# Mutations in a nanobody against fatty-acyl-CoA synthase

The target is a fatty-acyl-CoA synthase from the Terrabacteria group.

Target sequence: MIITGGENVYSPEVERVLAEHPDVADVAVIGVPDDRWGESVKAVVQPVDGHSLDPDDLVAYARRRLAGYKVPRSIDVVAEMPRNATGKILKKVLRHPYWPDRAI

Starting nanobody, numbered sequentially along the chain: QVQLVESGGGLVQPGGSLRLSCAASGFNPATLIVMRMGWFRQAPGQGLEAVAAISIIIPGTYYADSVKGRFTISRDNSKNTLYLQMNSLRAEDTAVYYCAAEVFDIDEEGKPTTYWGQGTLVTVSS

Here is the predicted structure of the unmutated complex.
Amino acid sequence: MIITGGENVYSPEVERVLAEHPDVADVAVIGVPDDRWGESVKAVVQPVDGHSLDPDDLVAYARRRLAGYKVPRSIDVVAEMPRNATGKILKKVLRHPYWPDRAI
Amino acid sequence: QVQLVESGGGLVQPGGSLRLSCAASGFNPATLIVMRMGWFRQAPGQGLEAVAAISIIIPGTYYADSVKGRFTISRDNSKNTLYLQMNSLRAEDTAVYYCAAEVFDIDEEGKPTTYWGQGTLVTVSS
């Protein structure tokens, strides 16, 4: 659960919405530190092979389907999502660059 | 197991160029994720300075202000070798250069481990 500006954001809800976008092959939603909001919503997305993904289009897509505070404030595009042997996305790997004092 | 080996150092005149290489081995991709790789340097009597880095999972590069526009970090397609192209070298670039890799173990809780090479000496002198 992500807490942004005092609001609770359930990452699976945001992930489900973004995963429906035709250019998104995979998505992970994480919280990152933010000076204004304490924590902000970030979507990490892997595009469908051969597709380009415009972060502004993805934000607009989310804005039409989610309450405003749930919409990602930033998008990272990755070539390949980090996974364990069972195929689970490793969110701790994705969060690590943004939370320098956090033990995982 | 994990091993980083630097090469390409040497003596060069000011204004010259060198290309450093870092060969990485012993990574088991089933259990280890390389988060970042980078170059650090240490001049005699000084602390360790981050020179340049490349983020692997979420792509990005970092350069120290002192090397921007002169140094270029890159990584080959096989992801086995990291490079540092050093152009317009100056006497102040004289240092031992170390390759480093920040590595996350999929099966362990906690912080990533940083692995270091043994270093390669770069001397910039007339």

All structures and binding outcomes here are predictions, with no experimental measurements behind them.

## Trial 1: F104S

With F104S in CDR3 of the starting nanobody, computed binding goes down. F104 rests against V93 in a target helix, whereas the serine variant cannot be placed reliably on the target. A small polar side chain probably fails to cover this hydrophobic surface. The starting design remains the current lead.

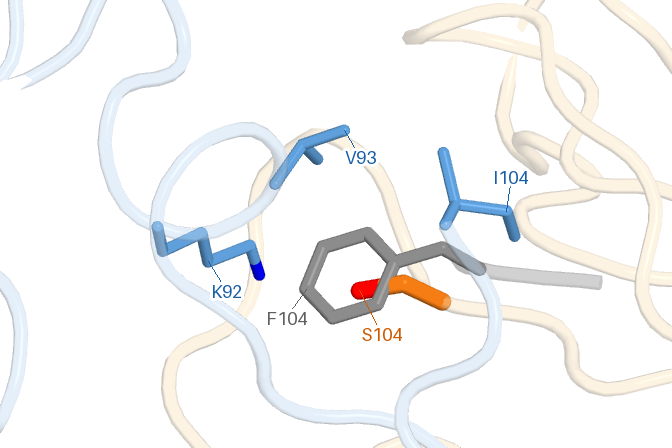
F104S near target K92, V93 and I104, with the old side chain in gray, the new one in orange and target residues in blue. Dashes in these pictures mark polar contacts in a single prediction; the description keeps to bonds found in a majority of the models.

## Trial 2: E102Y/E109F

The CDR3 pair E102Y/E109F sends computed binding sharply down. In the current lead, E102 lies against target H96 and hydrogen-bonds to it, while E109 only grazes target K92. The variant has no dependable pose. Loss of the H96 bond is a plausible cause, but the two mutations are not separated here.

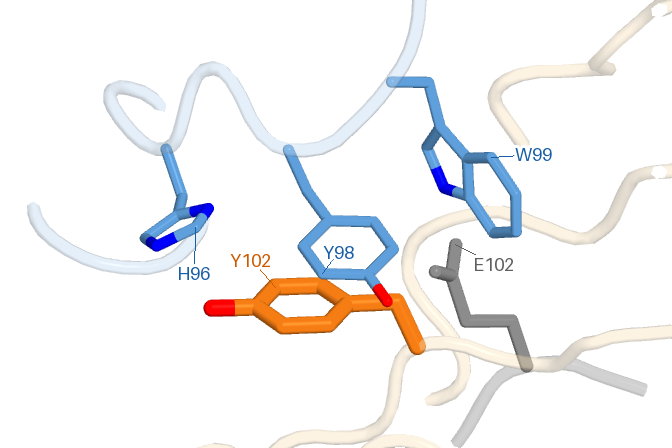
E102Y with target H96, Y98 and W99.

## Trial 3: F104M/E109R

F104M/E109R leaves computed binding about the same and is not kept. M104 preserves the contact with target V93 and adds K92, while R109 gives up the glutamate's faint contact with K92. Other contacts appear, including a salt bridge from binder E108 to target K88, without a net benefit. Methionine seems an adequate hydrophobic substitute for the ring, at least in this pairing.

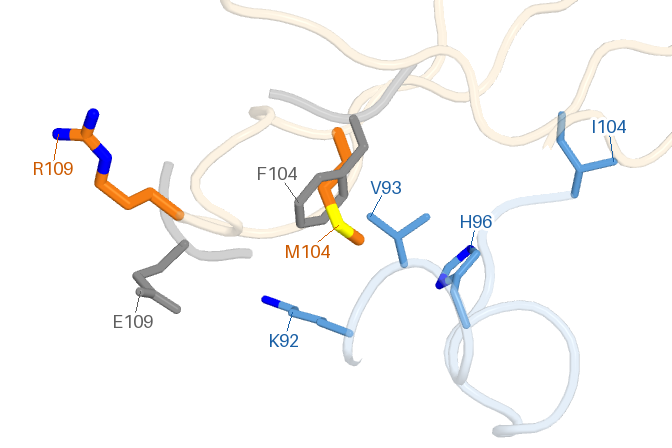
F104M/E109R beside target K92, V93, H96 and I104.

## Trial 4: I57N/I58L

Under I57N/I58L, in CDR2, computed binding goes far down. Binder I57 normally sits on target P82 and V93, and I58 on target D76 and Y98; the variant yields no trustworthy placement. A polar amide is likely a poor match for proline and valine, although the altered branching at position 58 may also contribute.

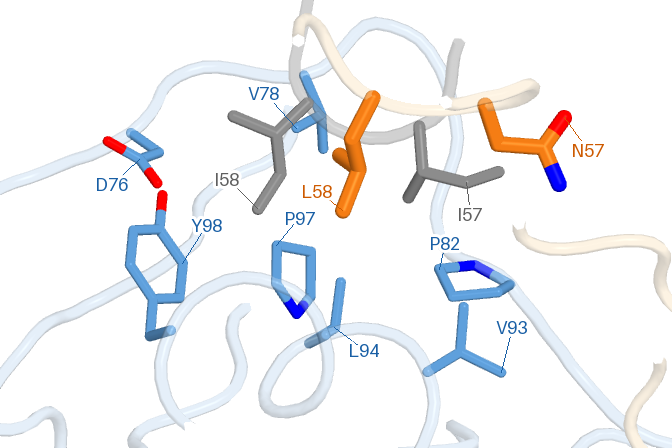
I57N/I58L among target D76, P82, V93, L94 and Y98.

## Trial 5: S55L

With S55L in CDR2, computed binding goes up. The serine has no lasting contact with the target, whereas leucine reaches target P97. The longer, nonpolar side chain probably helps by covering the proline ring. This variant becomes the current lead.

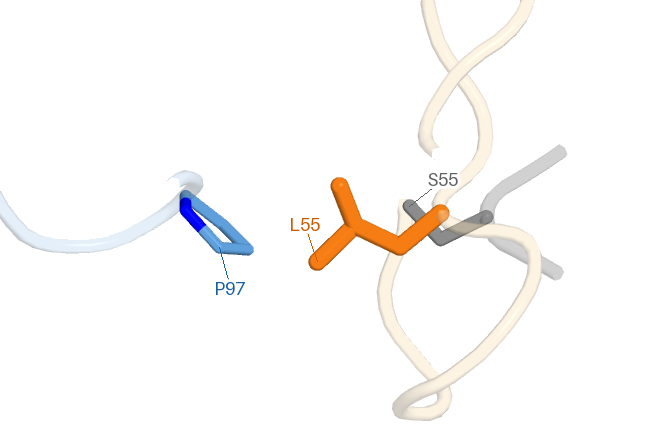
S55L next to target P97.

## Trial 6: R36A

Adding R36A in CDR1 moves computed binding up, and the mutation is carried forward with S55L. Both arginine and alanine touch target I104, so the differences lie elsewhere. Binder E102 now rests on target A103 and hydrogen-bonds to its backbone, and binder I57 regains target V93, although L55 loses target P97. Removing a long, charged side chain may let the target's C-terminal residues settle against the nanobody.

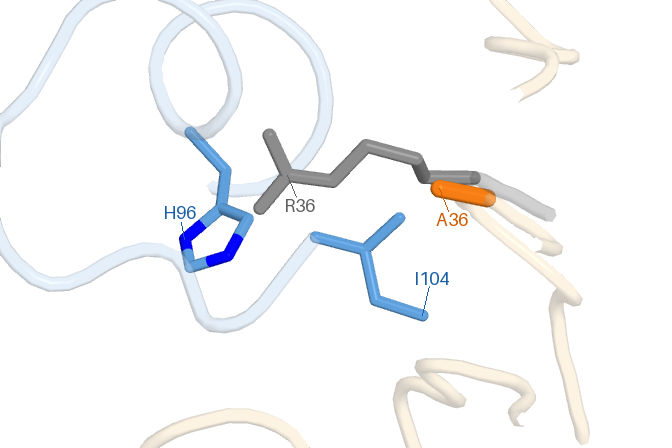
R36A with target H96 and I104.

## Trial 7: E102A/G110L

E102A/G110L in CDR3 takes computed binding steeply down. Alanine loses the glutamate's hydrogen bonds to target H96 and the A103 backbone, and touches target W99 in a shifted pose. Binder A36 also parts from target I104. L110 finds no stable partner where glycine had brushed target K92. The missing carboxylate is the likelier cause, though replacing a loop glycine could carry its own cost.

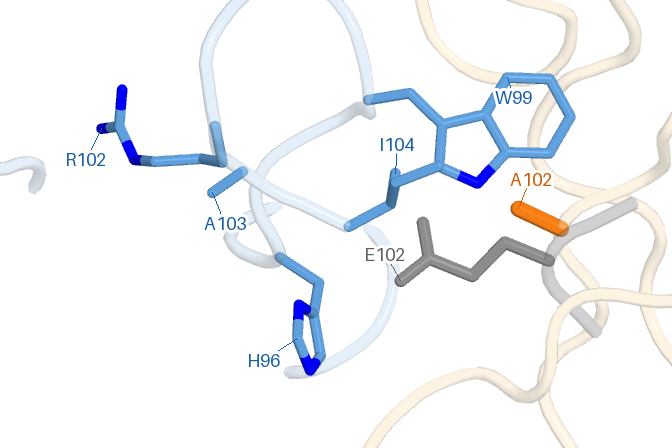
E102A amid target H96, W99, R102, A103 and I104.

## Trial 8: A53L

After A53L in CDR2, computed binding goes down. Leucine presses on target I104, which alanine hardly reaches, but binder E102 no longer rests against target A103. The added bulk may nudge the target's tail away from a more favorable position.

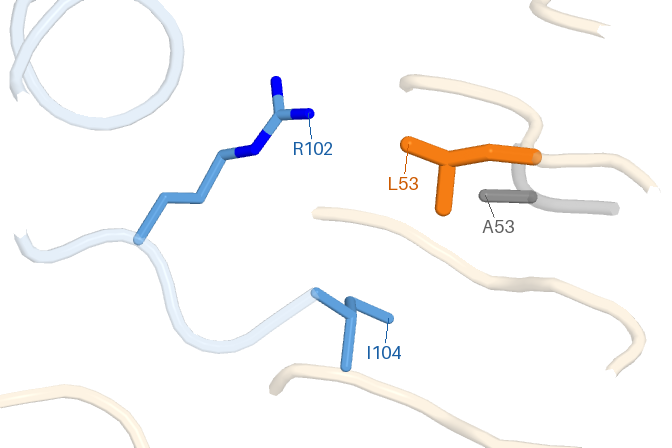
A53L near target R102 and I104.

## Trial 9: G60R/E109D

With G60R in CDR2 and E109D in CDR3, computed binding is essentially unchanged, and neither is kept. Unlike glycine, R60 reaches the target, forming a salt bridge with D76 but also approaching the positively charged K42. D109 retains a backbone hydrogen bond to target K92 and adds a salt bridge to it. Repulsion and the cost of desolvating charges may cancel these gains.

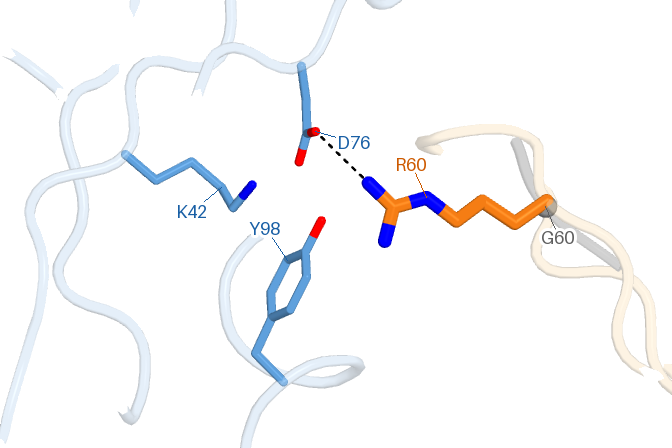
G60R with target K42, D76 and Y98.

## Trial 10: P112Y

P112Y in CDR3 holds computed binding roughly level. Like proline, tyrosine lies against target H96, and it adds a hydrogen bond to the backbone of target K92. However, binder I106 loses target L90, and E109 loses its backbone bond to K92. The exchange appears to be even, and the current lead stands.

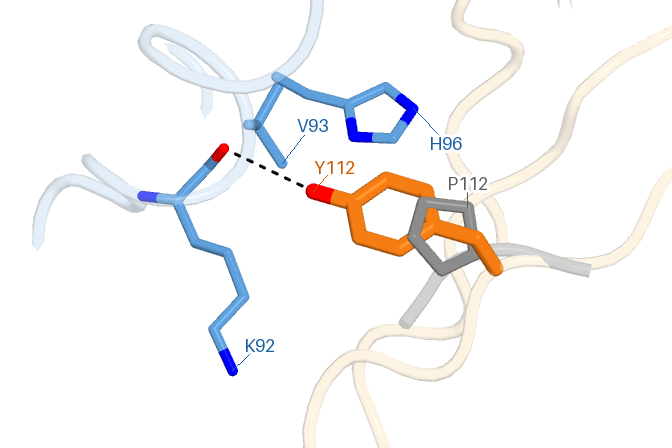
P112Y beside target K92, V93 and H96.

## Trial 11: I58V/P112V

When I58V in CDR2 is combined with P112V in CDR3, computed binding goes up by a large margin. V58 keeps the isoleucine's contact with target L94, while target D76 now meets binder P59 instead. V112 stays on target H96. Binder L55 returns to target P97 and E102 gains target R102, though E109 loses its backbone bond to target K92.

The compact valines may allow both loops to seat more closely, but neither can be credited alone. Both join R36A/S55L in the current lead.

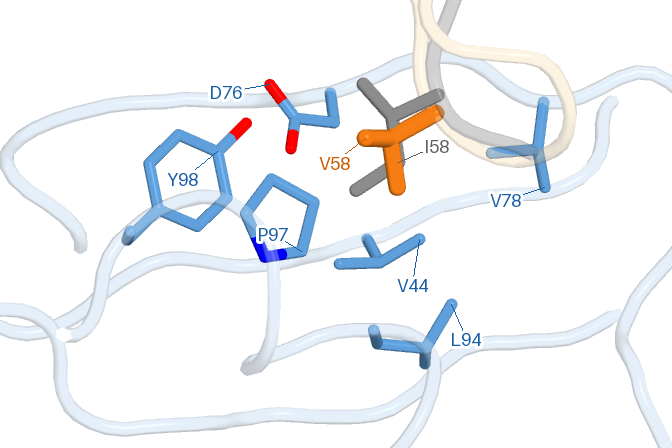
I58V among target V44, D76, V78, L94, P97 and Y98.

## Trial 12: V58T

V58T brings computed binding down. Threonine contacts target V44, D76 and V78 in place of L94, and neighboring binder I57 loses target V93. Because threonine is close to valine in size and shape, the result suggests that a hydroxyl is unwelcome in this largely hydrophobic patch.

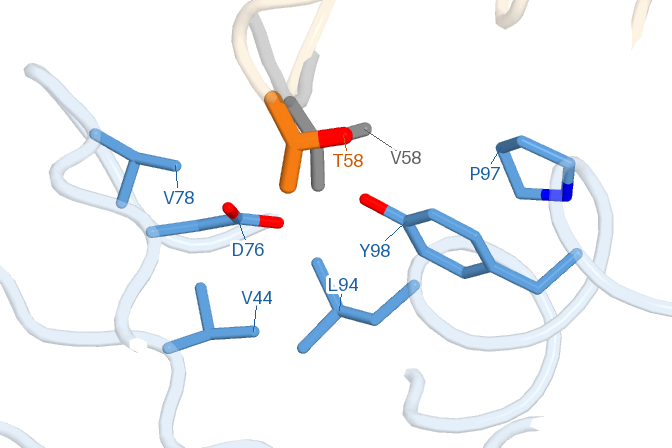
V58T with target V44, D76, V78 and L94.

## Trial 13: E102M

With E102M alone, computed binding goes far down. Methionine still touches target H96, but loses the hydrogen bonds to H96 and the A103 backbone, along with the packing against target R102, A103 and I104. New contacts from binder M35, L55 and V58 do not compensate. Since methionine is similar in length to glutamate, the carboxylate's ability to accept hydrogen bonds is probably what matters.

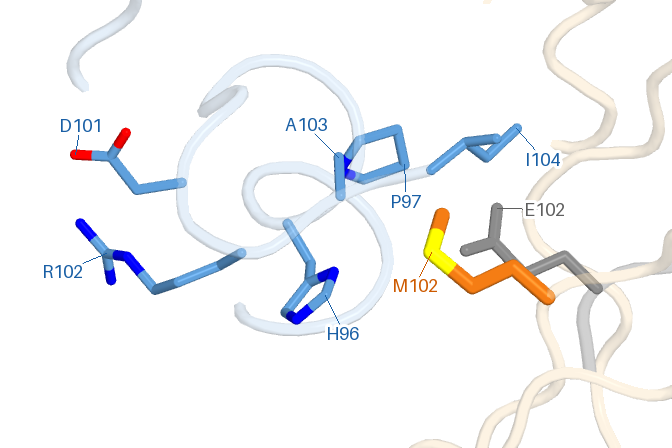
E102M near target H96, R102, A103 and I104.

## Trial 14: T114L

T114L in CDR3 makes little difference to computed binding and is not retained. Threonine just skims target A103, whereas leucine leans on both A103 and I104. Meanwhile, binder F104 loses target L90, which may offset the added hydrophobic contact.

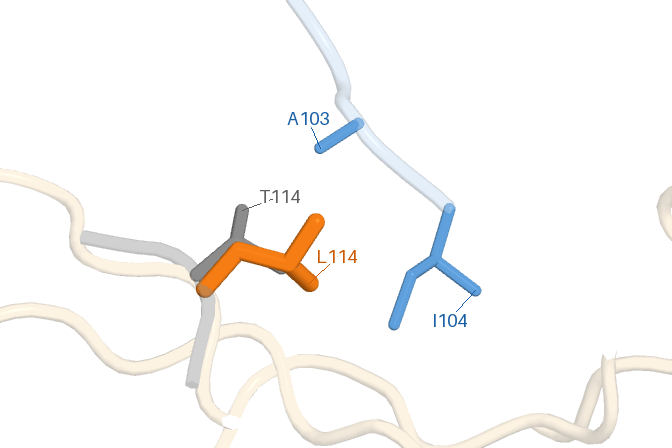
T114L next to target A103 and I104.

## Trial 15: E102Y/F104D

E102Y/F104D drives computed binding sharply down, and no reliable complex is predicted. In the current lead, E102 hydrogen-bonds to target H96 and A103, and F104 covers target L90, K92 and V93. The pair replaces the carboxylate with a bulky ring and sets a charge against a mostly nonpolar surface. Given the results for E102M and F104S, both mutations could contribute.

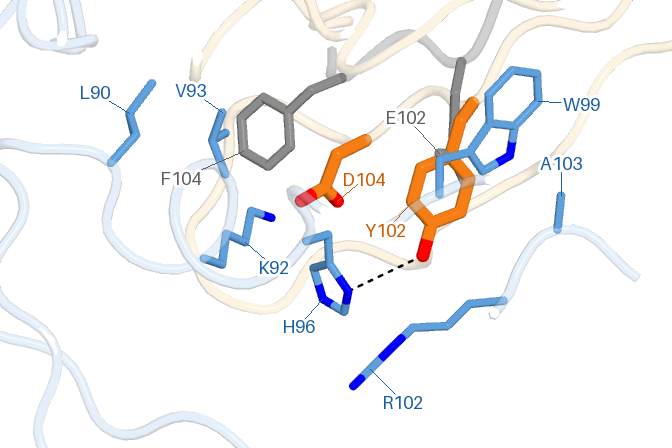
E102Y/F104D with target L90, K92, V93, H96 and A103.

## Trial 16: F104Y

For F104Y, computed binding stays about where it was. Tyrosine covers target L90, K92 and V93 just as phenylalanine does, and binder T114 makes fuller contact with target A103. Together with the methionine and serine variants, this suggests that the position needs a large, mostly nonpolar side chain. The current lead keeps F104.

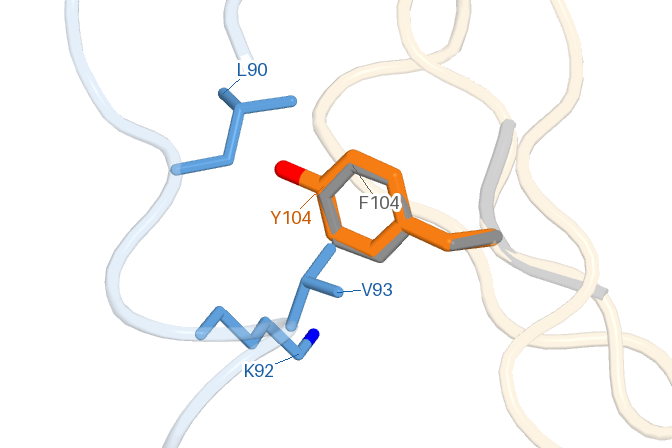
F104Y beside target L90, K92 and V93.

## Trial 17: A100Y/I106V

With A100Y/I106V in CDR3, computed binding goes down steeply. Y100 lies against target A103 and I104, where alanine had scarcely met I104. That target residue loses binder A36 and E102 and meets binder A50 instead. The shorter V106 keeps target N84 but loses L90. Crowding at the target's tail, reduced cover of L90, or both could be responsible.

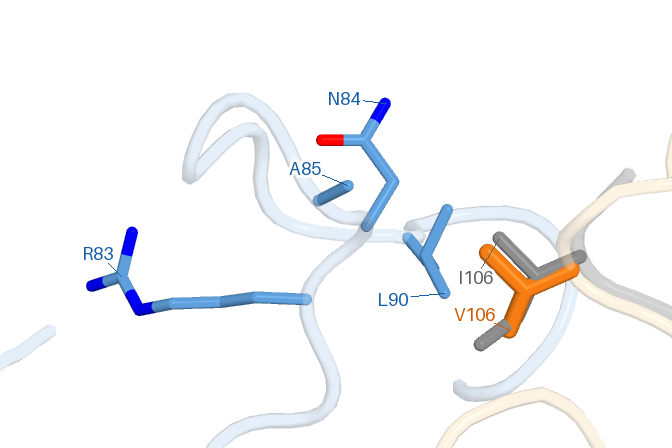
I106V near target R83, N84, A85 and L90.

## Trial 18: M37V

M37V in CDR1 moves computed binding down. Both side chains make only marginal contact with target I104, so their direct contacts do not explain the result. Binder L55 loses target P97 and binder P59 loses target D76, hinting at an indirect effect on the position of CDR2.

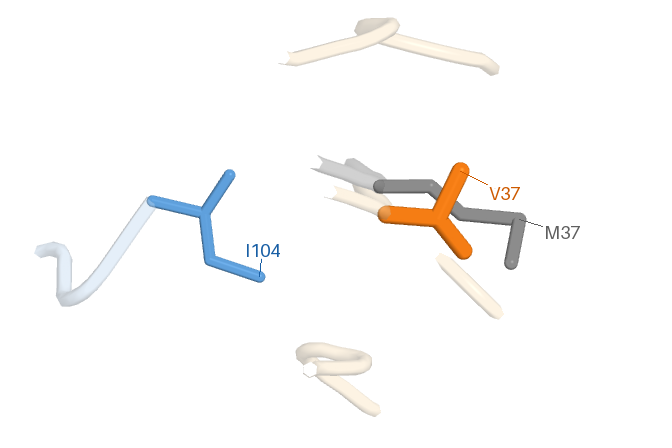
M37V with target I104.

## Trial 19: M35L/L55V

Pairing M35L in CDR1 with L55V in CDR2 sends computed binding far down. The direct partners are unchanged: target V93 and H96 for position 35, and target P97 for position 55. However, binder V58 separates from target L94, and binder P59 from target D76. These conservative mutations may alter how CDR2 sits, though their individual effects are unresolved.

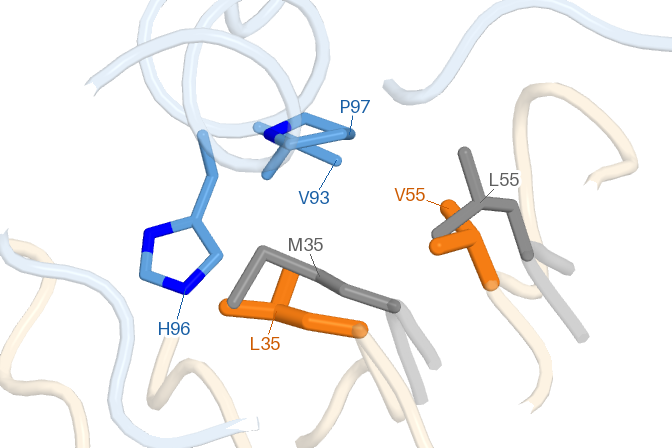
M35L/L55V beside target V93, H96 and P97.

## Final design: R36A/S55L/I58V/P112V

The best design overall is the lead from trial 11, carrying R36A/S55L/I58V/P112V. Its computed binding is far above that of the starting nanobody, and its interface is predicted with confidence.

Final sequence: QVQLVESGGGLVQPGGSLRLSCAASGFNPATLIVMAMGWFRQAPGQGLEAVAAILIIVPGTYYADSVKGRFTISRDNSKNTLYLQMNSLRAEDTAVYYCAAEVFDIDEEGKVTTYWGQGTLVTVSS

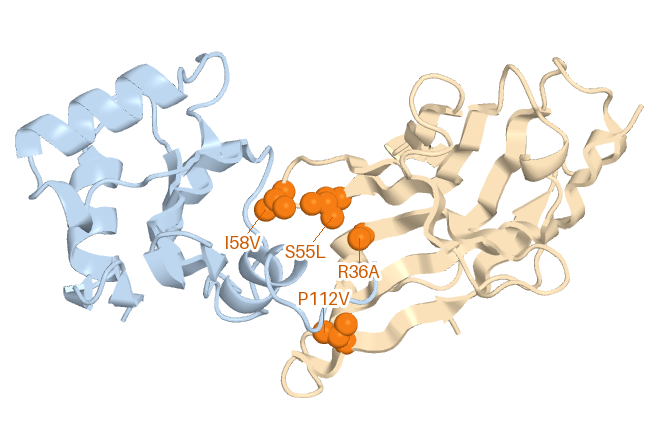
The final complex, with the target in pale blue, the binder in pale orange and side chains that differ from the start as orange spheres.

## What the target wants from a binder

The predictions favor hydrophobic cover over the target's K92–Y98 helical region and nearby loop, together with a glutamate at binder position 102. E102 hydrogen-bonds to target H96 and the A103 backbone, and every variant lacking it has much lower computed binding.

Binder I33, M35, I57 and F104 surround target V93, while I106 extends the cover to target N84 and L90. Position 104 favors a large side chain such as phenylalanine or tyrosine. Leucine at 55 suits target P97, and valines at 58 and 112, favored as a pair, meet target L94 and H96. The target's terminal I104 rests on binder A36 and framework F40, and seems to need room, with alanine preferred to the larger residues tried at binder positions 36 and 53.

The predictions argue against small polar residues at binder positions 58 and 104, and possibly 57, and against M37V and the M35L/L55V pair. Extra salt bridges around this core bring no clear computed gain, and new contacts tend not to help when they displace those of E102.